# Designing a nanobody against a Bradyrhizobium DUF6894 domain-containing protein

Target sequence: MPRYYFDTSDNEKFVPDDVGVEIASFEDVKREASRAMADFAKDVLPGSVVRTLAIVVRDGGGPVLRVGLRFEIEHAAVR

Starting nanobody, numbered sequentially along the chain: QVQLQESGGGLVQAGGSLRLSCAASGSSFIIFYMGWYRQAPGKLRELVAAIFIAGSIRYADSVKGRFTISRDNAKNTVYLQMNSLKAEDTAVYYCNAQVFRGLPLSQYWGQGTQVTVSS

This is the structural model for those sequences.
């Protein structure tokens, strides 16, 4: 069963996954990573002005998926 | 921090059943996966079963068809139903979770619960 590693980044901070987990299919990898990004964004984005989040999934051959999120708040002109 | 509390271990005859529980508690965390590892004396710790945040499940080949992992998200709790137990299932069973607490994906372990299967 393939082993996947879920590296994370939050702006400049990058944390590699050195443990990894075995997941049966790449479709499952996409679903699990997407749900993790959604929940992580919900937890960390309130209070942010500009934020870039990513989960980069690697296998034995290197990166195979990137789930990214760019968040920004832009003000409107003051009247 | 996250704390993991196991329960449900004990002594059982071969062919019997046990149900393990593990509850996660703490502040402000998102569980990427929870599951069970086991370690018999003189052996390496091995994966038994895990369930991921979106519901994917992983079993070790040696337990497929006999063990079932399930989850109650409202309680941050996973269960391991162990049926058709064999002597070789005797081990300390450890709850394991990988969680997000802010940026880092961090790993936590329970203190372990003994499962003993007599022949």
């Amino acid at each position: 069963m393939p082993r996947y590693y879920f590296d994370t980044s939050d702006n400049e901070k990058f944390v590699p996954d050195d443990v990894g987990v075995e997941i049966a299919s790449f479709e499952d990898v996409k679903r699990e990573a997407s749900r993790a990004m959604a929940d992580f964004a919900k937890d960390v984005l309130p209070g942010s002005v500009v934020r870039t989040l990513a989960i980069v999934v690697r296998d034995g051959g290197g990166p195979v998926l990137r789930v990214g999120l760019r968040f920004e708040i832009e003000h409107a002109a003051v009247r | 921090q996250v704390q993991l509390q196991e329960s449900g271990g004990g002594l059982v005859q071969a062919g019997g059943s046990l149900r393990l529980s593990c509850a996660a508690s703490g502040s402000s965390f998102i569980i990427f996966y929870m599951g069970w590892y086991r370690q018999a004396p003189g052996k390496l710790r091995e994966l038994v079963a895990a369930i991921f945040i979106a519901g994917s499940i992983r079993y070790a080949d040696s337990v497929k068809g006999r063990f079932t992992i399930s989850r109650d998200n409202a309680k941050n709790t996973v269960y391991l139903q162990m049926n058709s137990l064999k002597a070789e299932d005797t081990a300390v069973y450890y709850c394991n979770a990988q969680v997000f607490r802010g940026l880092p994906l961090s790993q936590y372990w329970g203190q372990g619960t003994q499962v003993t299967v007599s022949s």

All structures and outcomes here are computed, and none reflects a measured affinity.

## 1. What does A54P+S56I+F100L+L105M do to the starting design?

Predicted binding is reduced. Neither design settles into a reliable binding position, so contacts cannot explain the effect of these CDR2 and CDR3 replacements. The starting design remains the baseline.

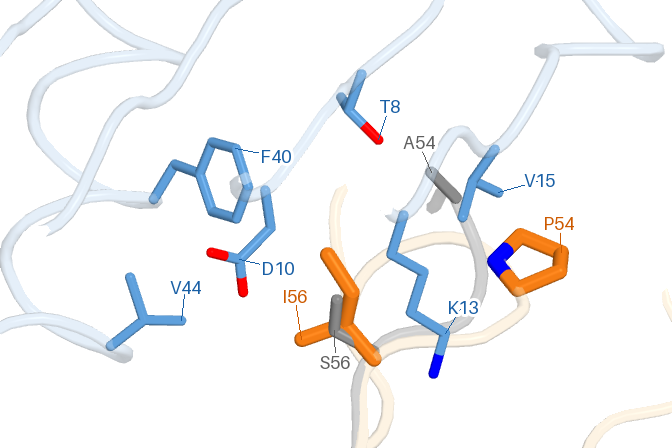
S56I and A54P, with the designs superimposed, near target T8, D10 and F40 (old side chains gray, new ones orange, target residues blue). In every panel, a dashed line is a polar contact in that particular model; the text follows the consensus of the predictions, so the two can differ.

## 2. How does S56T+P104R fare?

Predicted binding is greatly improved, and a well-defined complex appears. In CDR2, T56 rests against target D28 and E32, hydrogen-bonds to R31 and E32, and also binds E32 through a backbone hydrogen bond. In CDR3, R104 lies against target V15. Threonine keeps serine's hydroxyl and adds a methyl group, which may suit this charged helix, while removing proline may free CDR3. Their shares cannot be separated, and both enter the baseline.

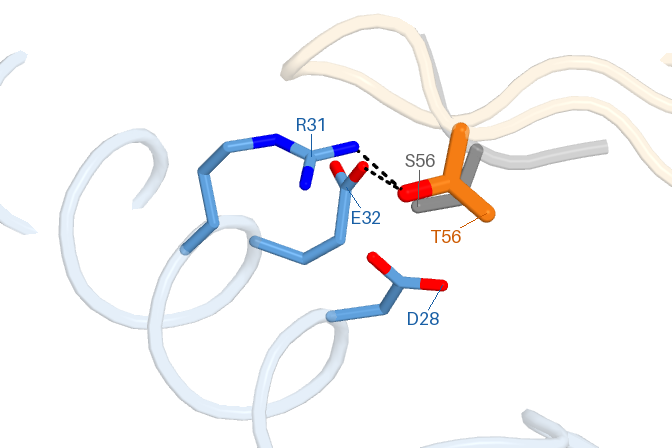
S56T beside target D28, R31 and E32.

## 3. What follows from F32L+F52R+R58M?

The variant falls far behind in the prediction and docks differently. In CDR1, position 32 leaves target F6, E32 and A36 for F40 and D43. In CDR2, position 52 trades packing on target V21, I23 and E32 for a salt bridge to D43, and M58 loses arginine's contacts, including a salt bridge to target E22. A charge at 52 probably suits the original, largely nonpolar patch poorly. The baseline stays.

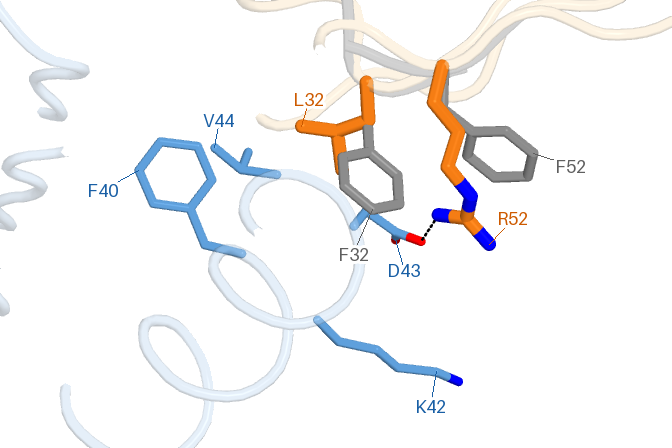
F32L and F52R, with the designs superimposed, near target F40 and D43.

## 4. What is the effect of F52L+R58Q+Q98A?

The predicted effect is positive. L52 keeps target I23 and E32 but releases V21, which binder F32 now reaches. Q58 gives up target M1 and the E22 salt bridge, yet hydrogen-bonds to the backbone of both E22 and A24. In CDR3, A98 loses a hydrogen bond to the target G20 backbone and only grazes V21. Smaller side chains may let the surfaces fit more closely. All three replacements join the baseline.

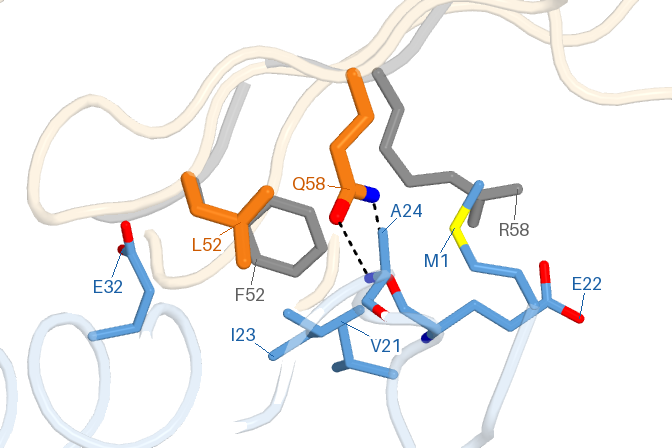
F52L and R58Q near target V21, E22, I23, A24 and E32.

## 5. How does L52F+T56I+L105I compare?

It is predicted to destabilize the complex strongly. F52 regains target V21 and I105 in CDR3 still meets D17, while binder F32 gains target I23 and binder Q107 bonds to the G20 backbone. However, I56 has no hydroxyl and loses the side-chain hydrogen bonds to target R31 and E32. That loss plausibly outweighs the added contacts, and the baseline holds.

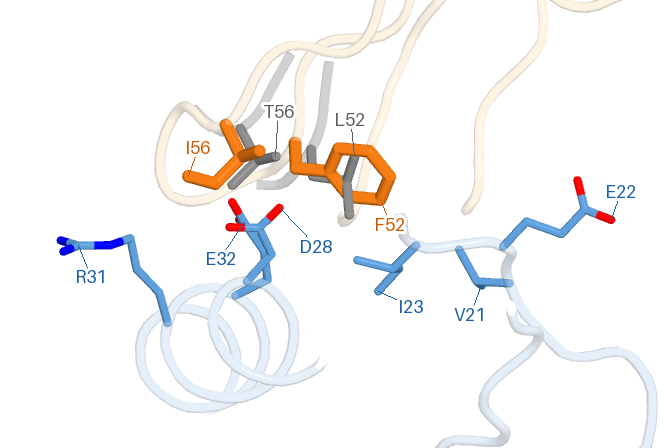
T56I and L52F near target V21, I23, R31 and E32.

## 6. What happens with R101V+S106V?

Predicted binding is essentially unchanged. In CDR3, position 101 has no lasting target contact and 106 just brushes target V19, before and after. Both seem peripheral, and neither replacement is kept here.

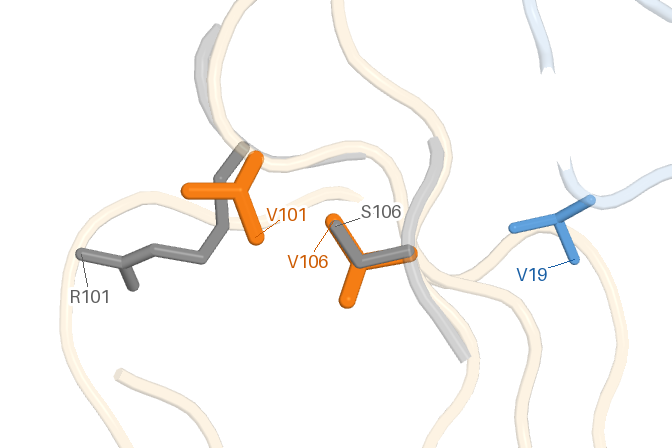
S106V and R101V with target V19.

## 7. Where does F100Y+L103R+L105Q come out?

It comes out far behind in the prediction, with no dependable docking. In the baseline's CDR3, F100 presses on target T8 and F40, and L105 on D17. L103 forms a backbone hydrogen bond to target T8 and lies across T8, S9, D10, K13 and V15. Making all three more polar probably disrupts this packing. The baseline stands.

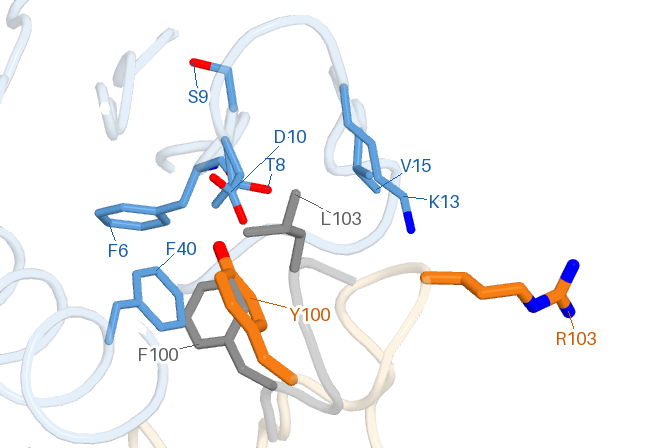
L103R and F100Y, with the designs superimposed, near target T8, V15 and F40.

## 8. What does S28G+F29I do?

The predicted effect is about neutral. Neither CDR1 position touches the target consistently in either design, which may explain the tolerance for smaller side chains. The baseline is retained.

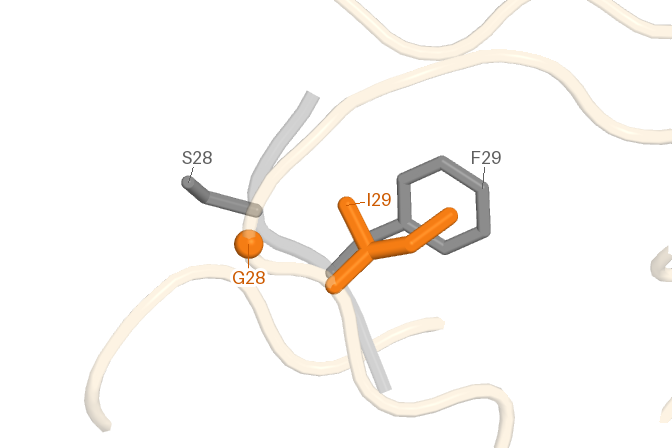
S28G and F29I, with no target residue close enough to draw.

## 9. How does Y33W+L52I+G55L+L103Y fare?

Predicted binding is sharply reduced, and the binding position becomes uncertain. Previously, Y33 in CDR1 met target V21, L52 met I23 and E32, G55 in CDR2 skimmed E32, and L103 covered the stretch around T8. Three side chains grow and another changes its branching, so crowding is a possible cause. Nothing is carried forward.

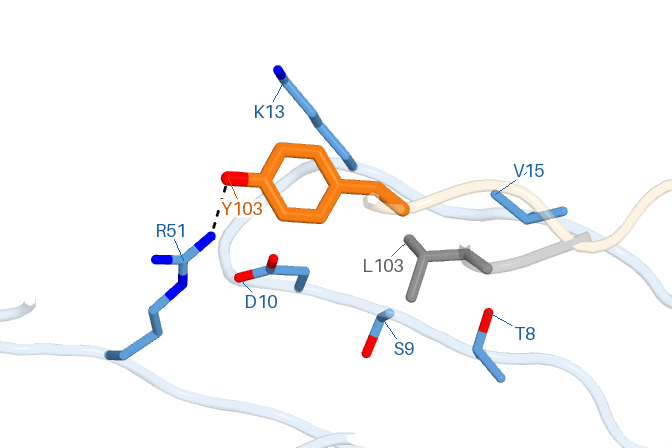
L103Y near target T8, S9, D10, K13 and V15.

## 10. What follows from F32Y+Y33R+L105V+S106D?

The predicted effect is strongly negative, leaving no well-defined complex. Baseline F32 sits among target F6, V21, E32 and A36, with binder Y33 also on V21. A hydroxyl and a positive charge may be costly on this mostly hydrophobic surface. The variant also shortens the side chain on target D17 and puts an acid near V19, so the cause stays open. The baseline remains.

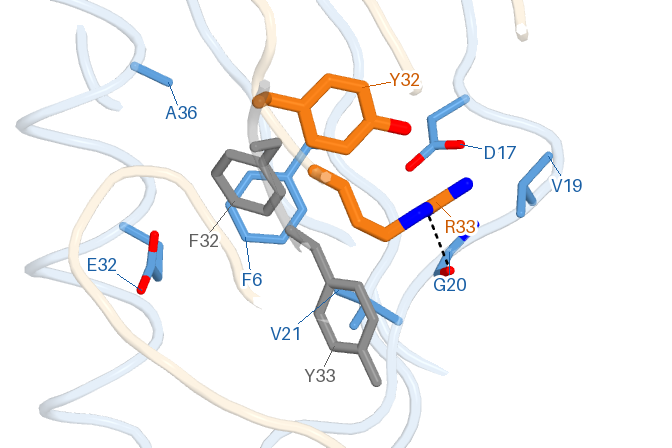
F32Y and Y33R near target F6, V21, E32 and A36.

## 11. What is the effect of I53M+T56N+F100S+L105A?

Predicted binding drops steeply, and no reliable arrangement emerges. In the baseline's CDR2, I53 lies along target E32, R35, A36 and D39, with a backbone hydrogen bond to E32, while T56 bonds to R31 and E32. Reshaping both may disturb the hold on the helix, while S100 and A105 strip nonpolar bulk from CDR3. The variant is set aside.

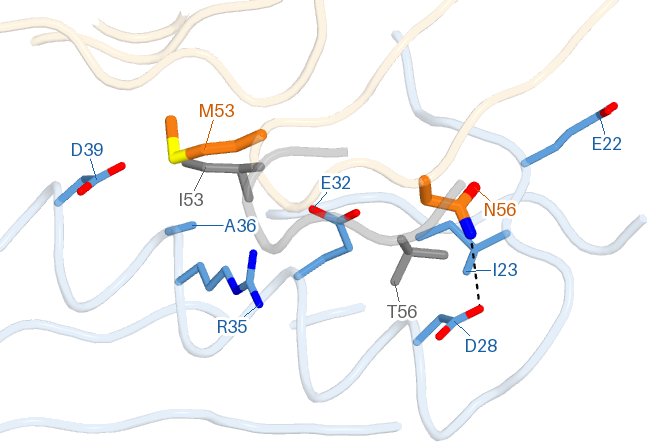
T56N and I53M near target D28, E32, R35 and D39.

## 12. How does Q58I+L103Y compare?

It lands far behind in the prediction. I58 touches target M1 but has no amide to hydrogen-bond to the E22 and A24 backbone. Y103 reaches target D10 and F40 but loses leucine's other contacts, including the backbone hydrogen bond to T8. Binder I53 also stops packing against target E32. Either replacement could be responsible, and neither is kept.

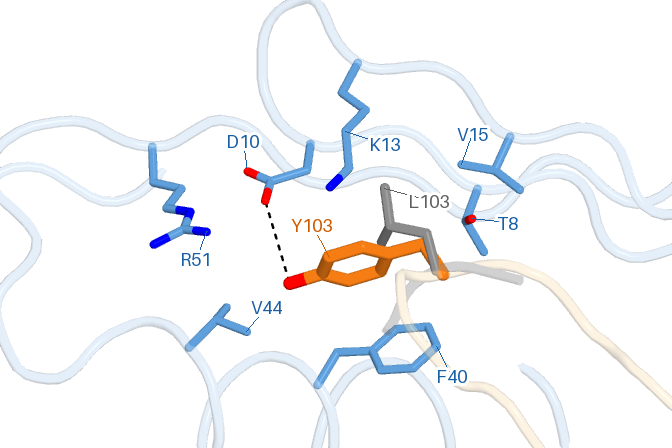
L103Y near target T8, D10, V15 and F40.

## 13. What happens with F32S+G55S+T56I+G102D?

This variant is predicted to destabilize the complex severely, and its placement is unclear. S32 removes the ring from the patch around target F6, and I56 again removes the hydrogen-bonding hydroxyl. The glycines, lightly touching target E32 from CDR2 and F40 from CDR3, gain side chains that may restrict their loops. The baseline continues.

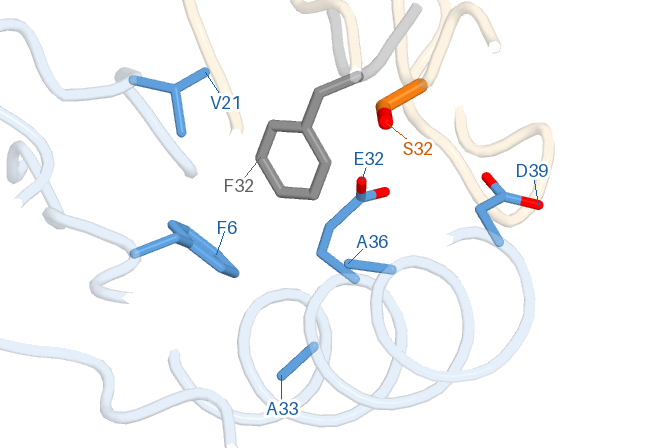
F32S near target F6, V21, E32 and A36.

## 14. Where does A54Y+R104S come out?

Predicted binding is greatly reduced, with no trustworthy docking. Baseline A54 nestles against target R31, E32 and R35 and forms a backbone hydrogen bond to E32. Tyrosine may be too large there, while serine at 104 may be too short to reach target V15. Both are dropped.

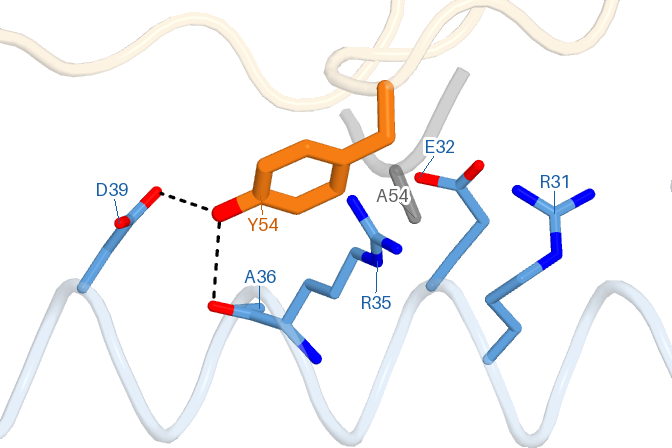
A54Y beside target R31, E32 and R35.

## 15. What does Y33E+L52Y+A54G do?

Its predicted effect is heavily negative, and the docking becomes unreliable. E33 would bring a charge beside hydrophobic target V21, Y52 a polar ring beside I23, and G54 would remove the methyl group facing the helix. Any of these could hurt. The baseline is unaltered.

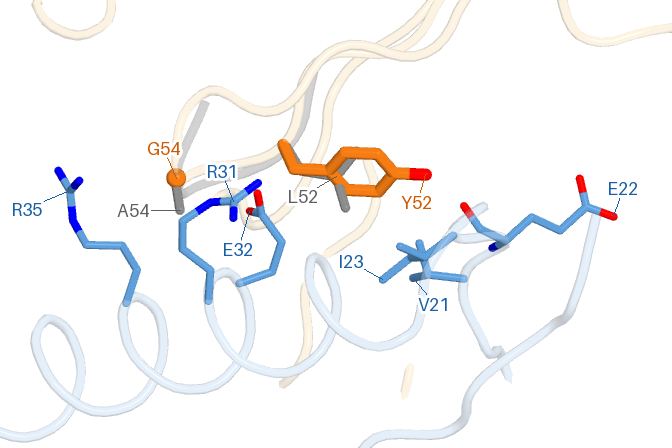
L52Y and A54G, with the designs superimposed, near target I23, R31, E32 and R35.

## 16. How does S28G+F29I+Y33L+R101V fare?

Predicted binding is improved. Positions 28, 29 and 101 still make no lasting target contact, L33 touches target V21 more lightly than tyrosine did, and binder I53 loses target D39, so the contacts do not explain the gain. The near-neutral variants 6 and 8 point toward Y33L, but it is never tested alone. All four enter the baseline.

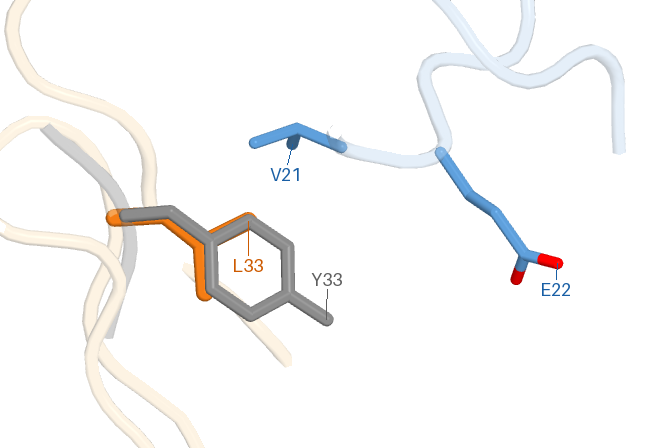
Y33L beside target V21 and E22.

## 17. What follows from A54N+G55R+L105I?

The variant comes out far behind in the prediction, without a settled binding position. Baseline A54 packs against the target helix, with backbone hydrogen bonds to R31 and E32, and G55 skirts those same residues. Larger side chains may crowd this turn, while I105 may fit target F6 and D17 differently from leucine. The baseline stays.

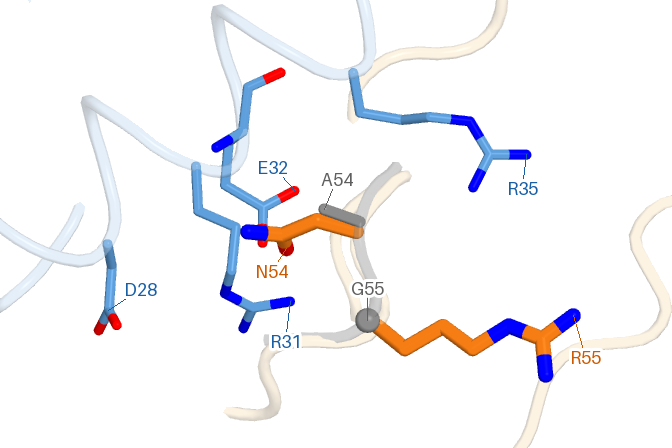
A54N and G55R, with the designs superimposed, near target R31, E32 and R35.

## What this target wants from a binder

Variant 16 is the best design overall, far ahead of the start in the prediction and with a confidently modelled interface. It carries S28G+F29I+Y33L+F52L+S56T+R58Q+Q98A+R101V+P104R.

Final sequence: QVQLQESGGGLVQAGGSLRLSCAASGSGIIIFLMGWYRQAPGKLRELVAAILIAGTIQYADSVKGRFTISRDNAKNTVYLQMNSLKAEDTAVYYCNAAVFVGLRLSQYWGQGTQVTVSS

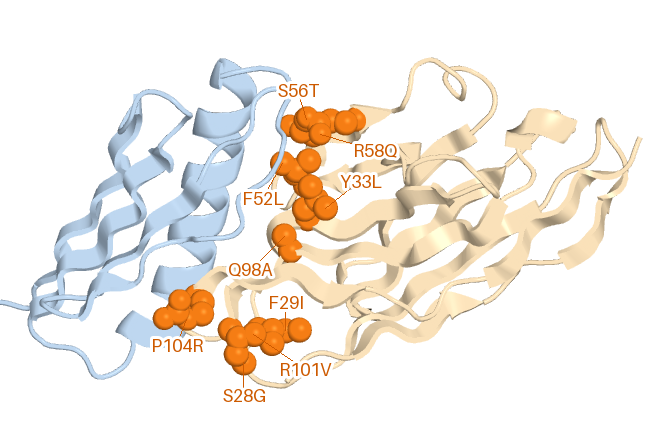
The whole final complex, with the target pale blue, the binder pale orange and side chains differing from the start as orange spheres.

The predictions favor a compact CDR2 against the target helix. I53 and A54 supply close packing and backbone hydrogen bonds around target E32, G55 stays small, and T56 offers a hydroxyl to target R31 and E32. Nearby, aliphatic L52 covers target I23, and the amide of Q58 bonds to the target backbone at E22 and A24.

Elsewhere they favor mostly nonpolar packing. In CDR1, I30 meets target D39 and F40, and aromatic F32 fills the patch around F6, V21 and A36. In CDR3, F100 meets target T8 and F40, L103 spans the stretch from T8 to V15, and L105 lies on F6 and D17. Longer, polar R104 and Q107 rest on target V15 and V19. Binder positions 28, 29, 101 and 106 appear tolerant.

The predictions disfavor variants that enlarge binder positions 54 or 55, remove the hydroxyl at 56, replace F32, F100 or L103, or put a charge at 33 or 52. Every replacement is tested alongside others, so these preferences are inferences from combinations.